A tryptophan on one of its strands marks the binding site on the target, the divalent-cation tolerance protein CutA from Comamonadaceae. The site continues across a neighboring loop and onto a helix. All structures and outcomes here are a model's predictions, plausible but not confirmed by measurement.

Target sequence: MEDREQLEILTVTTAVGSRPDAEKLARAVIDARLAACVQLDAGLVSIYRWQGQVCEETEIRLTLKTIPEAEPALRTFLGAQHPYDVPQYTCWRAIASPDYAHWVRGEVVMPAGA

Starting nanobody (VHH): EVQLVESGGRLVRTGGSLRLSCAASGFGFIILYMGWFRQAPGKEREVVAAIDAEDDATWHADFVKGRFTISRDNAKNTVYLQMNSLKPEDTAVYYCAARVLTEDSGPRGPAKYWGQGTQVTVSS

The two are predicted to dock like this:
Amino acid sequence: MEDREQLEILTVTTAVGSRPDAEKLARAVIDARLAACVQLDAGLVSIYRWQGQVCEETEIRLTLKTIPEAEPALRTFLGAQHPYDVPQYTCWRAIASPDYAHWVRGEVVMPAGA
Amino acid sequence: EVQLVESGGRLVRTGGSLRLSCAASGFGFIILYMGWFRQAPGKEREVVAAIDAEDDATWHADFVKGRFTISRDNAKNTVYLQMNSLKPEDTAVYYCAARVLTEDSGPRGPAKYWGQGTQVTVSS
Repeated sequence: MEDREQLEILTVTTAVGSRPDAEKLARAVIDARLAACVQLDAGLVSIYRWQGQVCEETEIRLTLKTIPEAEPALRTFLGAQHPYDVPQYTCWRAIASPDYAHWVRGEVVMPAGA
Repeated sequence: EVQLVESGGRLVRTGGSLRLSCAASGFGFIILYMGWFRQAPGKEREVVAAIDAEDDATWHADFVKGRFTISRDNAKNTVYLQMNSLKPEDTAVYYCAARVLTEDSGPRGPAKYWGQGTQVTVSS
């Protein structure tokens, strides 16, 4: 029976304001091998308070499928590459089907330390 | 306002080492992330390494793996790039960048501040 930790994947979400920005960020993450998949969802409406004002914006959600071990590197990469000033970064662990979990783990490459 | 000043770029021989520094100065800001980018002649600017100012988590590009190390001194708002085993293909202008939080920051505003760049040239 496969180890429960091997079935865990990490789902990360963020959002950007345009399709070109979303596609650029998604491709950068994939090219860096920090996630196996990046899903783009348009039509997101965000309502939030910032500096005393209620804002309403349309956005594109990026949902990244990666592994828990890659989280620090992925977070740091997104911090450097994200087009927003204060970008969303949220994540949670999930149990995935064995074939999907194996695929995700195989696609994500942990960068060697410096 | 925040200003980034790089230093340390120069001519070195293949196999040599070099340490770049970038100091952030100014008023009314908190550093969220710092990073090093480079641009070689005829190529697009590319990210070399990045560091999260909160917990010092790092990321390094595969093309510098094992040779370059990003680090920082929180007390001085300074980030470093230690560059070892330099190759001619590392020849580029190196830029420091920082993502900062200021009172004018918004969730969708301008993302990064950039330094002026420092030239690294690696001779064969």

Numbering runs sequentially along each chain, without an antibody scheme. At the start, the binder's CDR1, CDR2 and framework meet the target helix from Pro72 to Gln81. CDR3 reaches the target loop around Tyr84 and Asp85 and the strands bearing Tyr48, Trp50 and Glu57. Each design is made from, and compared with, the best one so far, called the reference.

## Design 1: Ala57

The binder takes lysine in place of Ala57, a CDR2 residue that rests on target Pro72 and hydrogen-bonds through its backbone to target Thr76. The calculation strongly disfavors it. No reliable pose emerges, though a long, positive side chain may sit poorly this close to target Arg75.

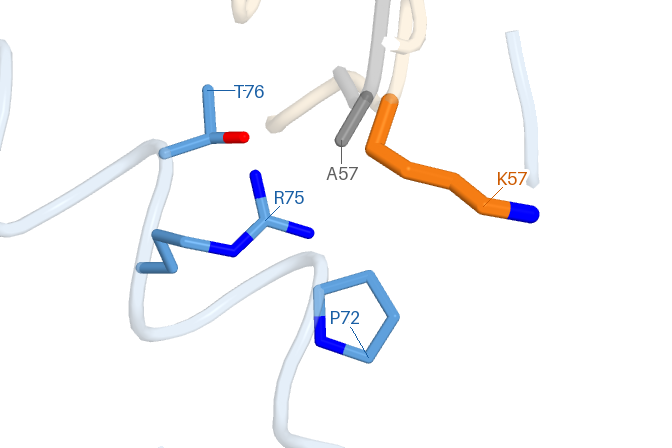
Lysine (orange) in place of binder Ala57 (gray), with target Pro72, Arg75 and Thr76 in blue. Throughout, dashed lines are the polar contacts of just the one model drawn; the text follows the consensus of the predictions, so the two can differ.

## Design 2: Pro107

This design has glutamate in place of Pro107, which lies in CDR3 against target Tyr48 and Trp50. It is heavily disfavored, and the model cannot place the binder with confidence. A flexible, charged side chain is probably a poor substitute for a rigid, nonpolar ring against these aromatics.

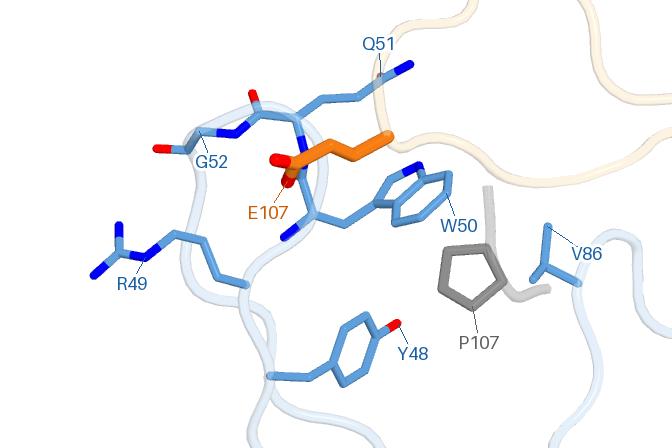
Glutamate in place of binder Pro107, laid onto the earlier design's pose beside target Tyr48, Trp50 and Val86.

## Design 3: Met34 and Ala57

Two changes come together: asparagine in place of Met34 in CDR1, which has no steady target contact, and valine in place of Ala57, beside target Pro72 and Thr76. The calculation favors the pair, and both enter the reference.

Val57 keeps the Pro72 contact without the hydrogen bond, while Asn34 grazes target Ala80. Binder Phe37 and Ala50 now meet target Gln81 and Thr76, respectively. A closer fit along the helix may be responsible, but neither change can be credited alone.

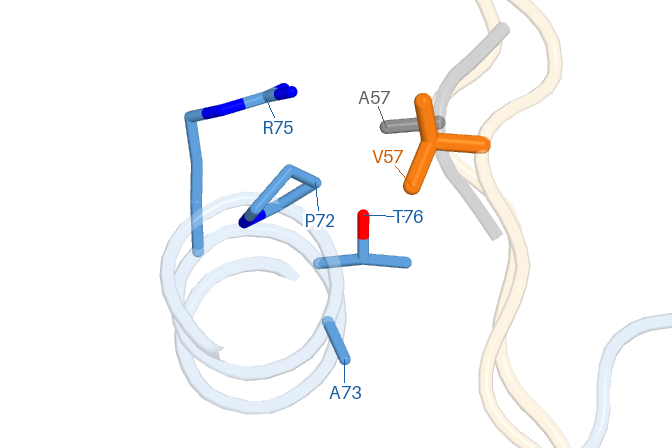
Valine in place of binder Ala57, near target Pro72, Ala73, Arg75 and Thr76.

## Design 4: Thr58

CDR2 receives tryptophan in place of Thr58, which only brushes target Ala73 and Thr76. This change is disfavored. The new ring lies against target Leu34, Thr76 and Phe77, and binder Ser105 gains a backbone hydrogen bond to target Trp50, but binder Phe37 leaves target Gln81. The bulk may shift the binder's seat on the helix.

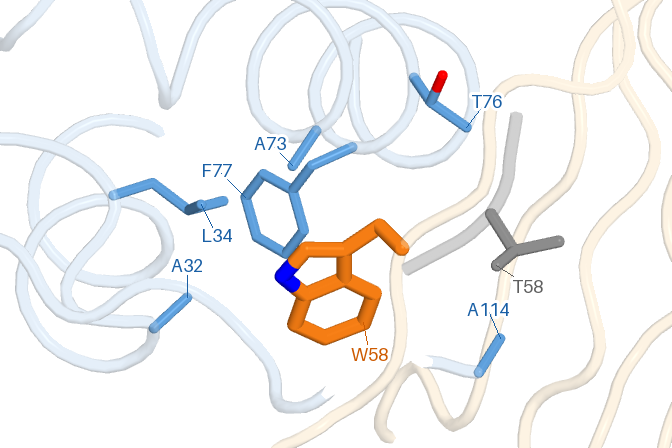
Tryptophan in place of binder Thr58, with target Leu34, Thr76 and Phe77.

## Design 5: Arg108

The change is proline in place of Arg108, a CDR3 residue that forms a salt bridge with target Glu57 and a hydrogen bond with target Tyr84, lying against both. The design is disfavored by a wide margin and has no dependable pose. Proline can supply neither side-chain bond, which likely accounts for the loss.

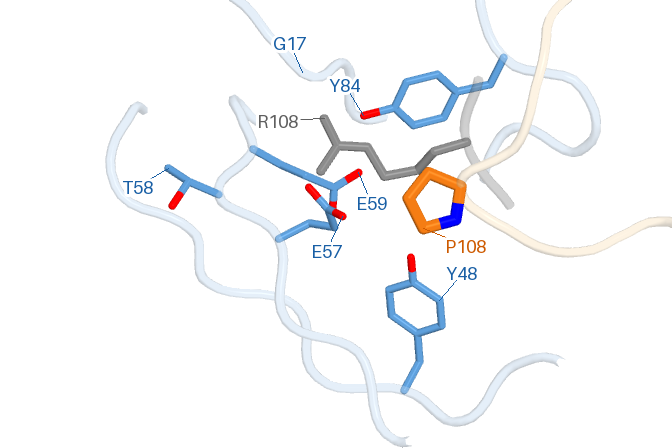
Proline in place of binder Arg108, with target Glu57, Glu59 and Tyr84.

## Design 6: Lys112

Here CDR3 carries leucine in place of Lys112, which hydrogen-bonds to the backbone of target Ala80. Leucine is favored and joins the reference. It nestles against Ala80, suggesting that nonpolar contact suits this end of the helix better than a hydrogen bond from a flexible lysine.

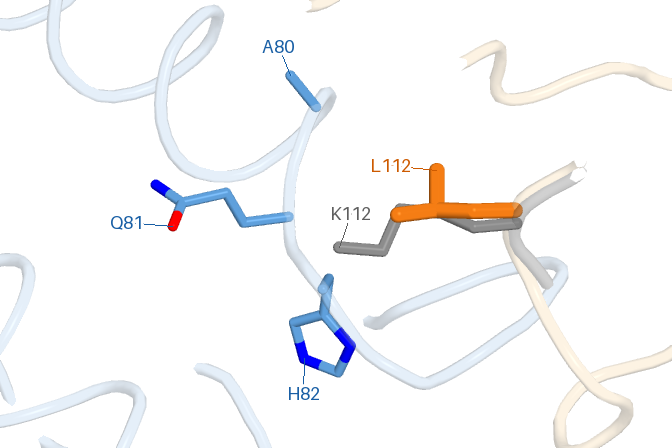
Leucine in place of binder Lys112, beside target Ala80, Gln81 and His82.

## Design 7: Gly106

This design puts histidine in place of Gly106, whose backbone ties CDR3 to target Asp85 and Val86 by hydrogen bonds. The calculation disfavors it. Histidine reaches target Trp50 and keeps the Asp85 bond, while the Val86 bond passes to binder Pro107. These contacts do not clearly explain the loss.

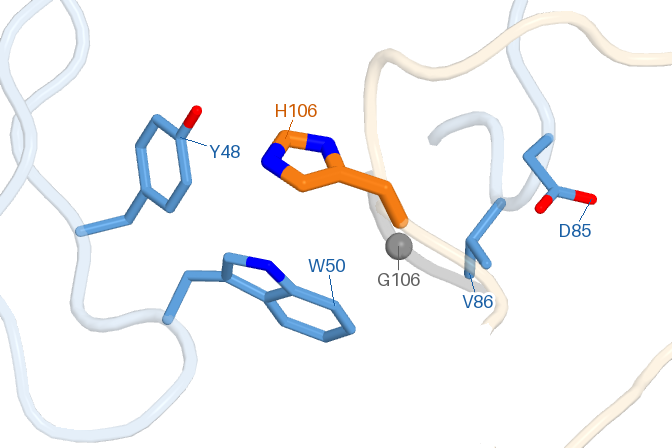
Histidine in place of binder Gly106, with target Tyr48, Trp50, Asp85 and Val86.

## Design 8: Asp104

The binder has threonine in place of Asp104, a CDR3 residue that skims target Trp50 and Asp85. The calculation is essentially indifferent, so the reference stands. Threonine touches those residues and target Gln51 only faintly, as would fit a position at the rim of the interface.

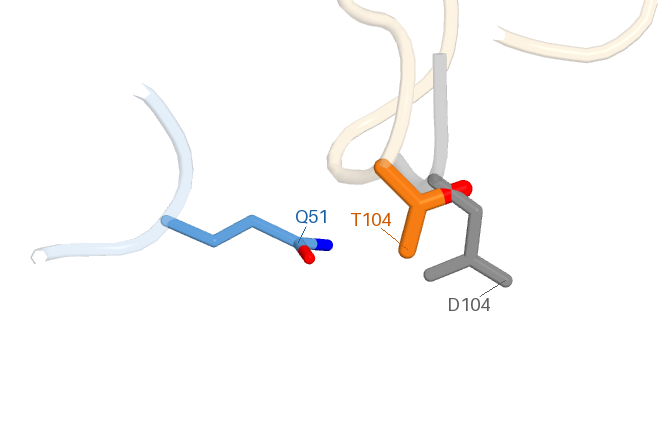
Threonine in place of binder Asp104, near target Gln51.

## Design 9: Val100 and Ser105

CDR3 takes leucine in place of Val100, which grazes target Asp85, and glycine in place of Ser105, which hydrogen-bonds to it. Together they are disfavored. Both new residues make only glancing contacts. The missing serine hydroxyl or a looser loop could be the cause, although leucine may share the blame.

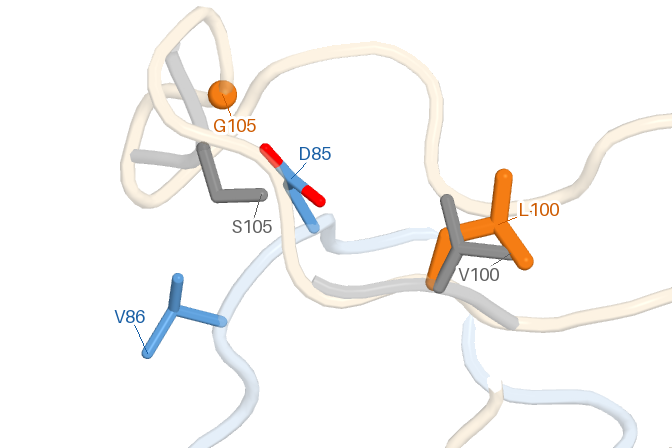
Glycine in place of binder Ser105 and leucine in place of Val100, near target Asp85 and Val86.

## Design 10: Glu54, Gly106 and Ala111

This design combines arginine in place of Glu54 in CDR2 with histidine in place of Gly106 and glycine in place of Ala111 in CDR3. Glu54 has no steady contact, Gly106 bonds to target Asp85 and Val86, and Ala111 rests on target Pro83 and Tyr84. The combination is favored, and all three changes are carried forward.

Gly111 forms backbone hydrogen bonds with target Pro83 and Asp85, and His106 lies against both target Tyr48 and Trp50. The gain comes even though Arg54 sits near the like charge of target Arg75 and binder Ser105 loses its Asp85 bond. Since histidine alone is disfavored, its companions seem to matter, perhaps because glycine lets CDR3 draw closer to the target loop.

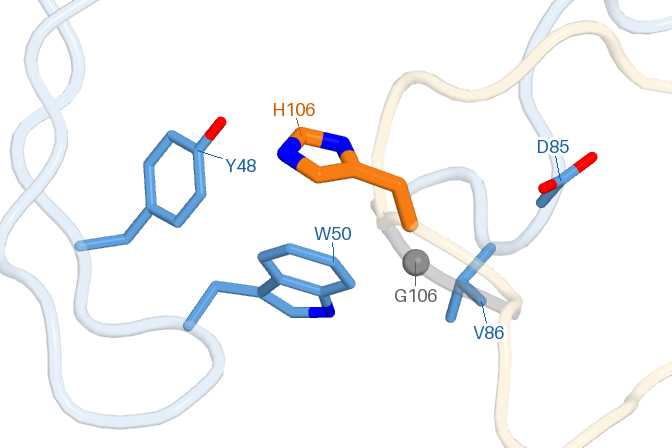
Histidine in place of binder Gly106, shown among target Tyr48, Trp50, Asp85 and Val86.

## Design 11: Asp52 and Gly111

The changes are glutamine in place of Asp52, a CDR2 salt-bridge partner of target Arg75, and histidine in place of Gly111, which bonds to target Pro83 and Asp85. The result is strongly disfavored.

Gln52 hydrogen-bonds to target Thr76 instead, and binder Asp55 also loses its bridge to Arg75. His111 touches Asp85 without glycine's backbone bonds. Either set of losses could explain the outcome.

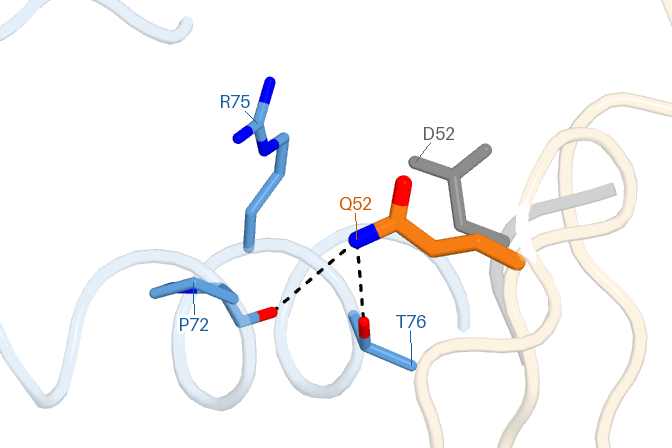
Glutamine in place of binder Asp52, with target Pro72, Arg75 and Thr76.

## Design 12: His106

CDR3 now has isoleucine in place of His106, which contacts target Tyr48 and Trp50 and bonds through its backbone to target Asp85. The design comes out about level with the reference and is not kept. Isoleucine retains the Trp50 contact and the Asp85 bond, suggesting that the histidine ring is dispensable.

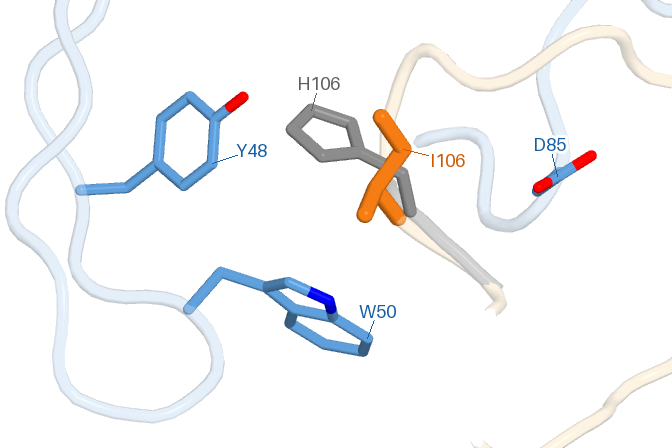
Isoleucine in place of binder His106, beside target Tyr48, Trp50 and Asp85.

## Design 13: Val57, Asp104 and His106

The binder receives glutamate in place of Val57, phenylalanine in place of Asp104 and alanine in place of His106. Val57 rests on target Pro72, Asp104 brushes target Trp50, and His106 meets both target aromatics and Asp85. The calculation shows no real preference, and the reference stays.

Glu57 still meets Pro72, Phe104 remains peripheral, and Ala106 keeps the Trp50 contact and Asp85 bond. These positions appear tolerant, though opposing effects could cancel.

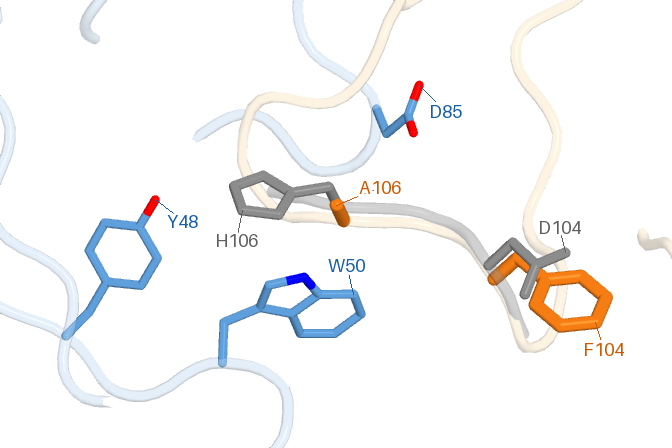
Alanine in place of binder His106 and phenylalanine in place of Asp104, with target Tyr48, Trp50 and Asp85.

## Design 14: Pro107

This design has aspartate in place of Pro107, which sits against target Tyr48 and Trp50 and shares a backbone hydrogen bond with target Val86. Aspartate is disfavored. It touches and hydrogen-bonds to Tyr48, but both it and binder His106 lose Trp50. Despite new contacts elsewhere, an acid again seems ill suited to this aromatic patch.

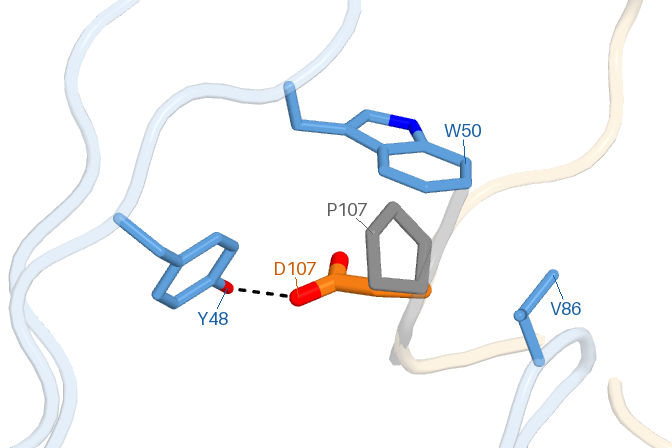
Aspartate in place of binder Pro107, near target Tyr48, Trp50 and Val86.

## Design 15: Ile31, Asp52 and Arg108

Each CDR changes, with threonine in place of Ile31, asparagine in place of Asp52 and proline in place of Arg108. Ile31 has no steady contact, Asp52 pairs with target Arg75, and Arg108 engages target Glu57, Glu59 and Tyr84. The calculation disfavors the set heavily.

Thr31 stays off the interface, Asn52 rests on target Thr76, and Pro108 touches Tyr84 and bonds to the backbone of target Asp85. Losing the salt bridges is a likely cause, consistent with designs 5 and 11, though no change is isolated here.

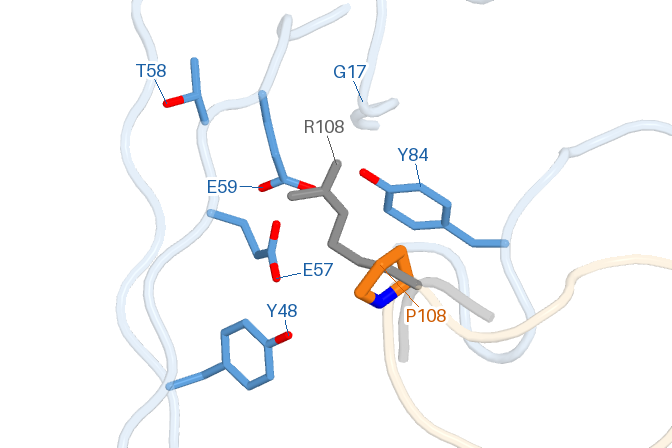
Proline in place of binder Arg108, shown with target Tyr48, Glu57, Glu59 and Tyr84.

## Design 16: Val57 and Arg99

The binder carries glutamine in place of Val57, next to target Pro72, and isoleucine in place of Arg99. This CDR3 arginine hydrogen-bonds to the backbone of target Gly79, His82 and Tyr84 and leans on target His82 and Pro87. The pair is sharply disfavored.

Gln57 keeps Pro72 and adds a backbone bond to target Thr76, whereas Ile99 hardly reaches the target and binder Leu112 leaves target Ala80. Isoleucine's side chain cannot donate hydrogen bonds, making it the likelier cause.

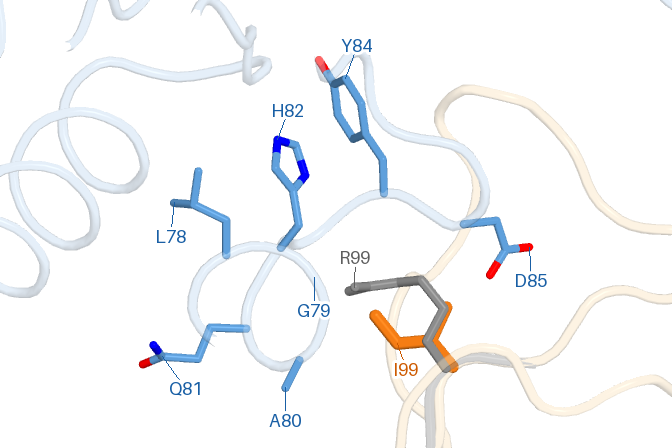
Isoleucine in place of binder Arg99, with target Gly79, Ala80, His82 and Tyr84.

## Design 17: His106

The change is phenylalanine in place of His106, which contacts target Tyr48, Trp50 and Asp85. It is neither favored nor disfavored to any clear degree, so histidine stays. Phenylalanine keeps the Trp50 contact and Asp85 bond, while another backbone bond to Asp85 moves from binder Gly109 to Pro107. The loop apparently accommodates varied side chains here.

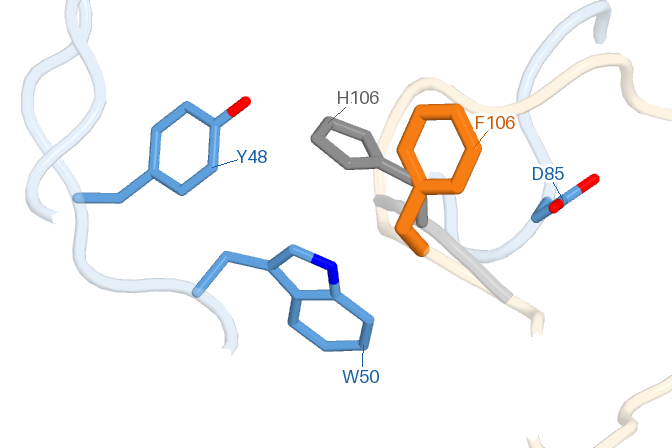
Phenylalanine in place of binder His106, beside target Tyr48, Trp50 and Asp85.

## What the target wants

The best overall is design 10, which the calculation strongly favors over the start. It differs from the start by Asn34, Arg54, Val57, His106, Gly111 and Leu112.

Final sequence: EVQLVESGGRLVRTGGSLRLSCAASGFGFIILYNGWFRQAPGKEREVVAAIDARDDVTWHADFVKGRFTISRDNAKNTVYLQMNSLKPEDTAVYYCAARVLTEDSHPRGPGLYWGQGTQVTVSS

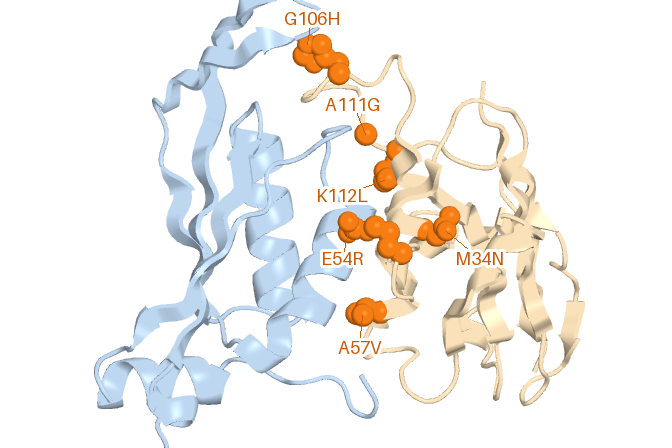
The final complex, with the target pale blue, the binder pale orange and side chains that differ from the start as orange spheres.

The predictions favor a binder with arginine at 108 for target Glu57 and Tyr84, and proline at 107 against target Tyr48 and Trp50. Leucine is preferred to lysine at 112, beside target Ala80. Evidence from combined changes also supports arginine at 99 for the target backbone where the helix ends, aspartates at 52 and 55 for target Arg75, and glycine at 111 against the target loop. Binder Tyr33 and Trp59 provide aromatic contact along the helix, but remain untested.

Binder positions 104 and 106 look permissive in the final setting. The predictions argue against acids at 107, proline at 108, lysine at 57 and tryptophan at 58, and against designs that give up the salt bridges or the hydrogen bonds of Arg99.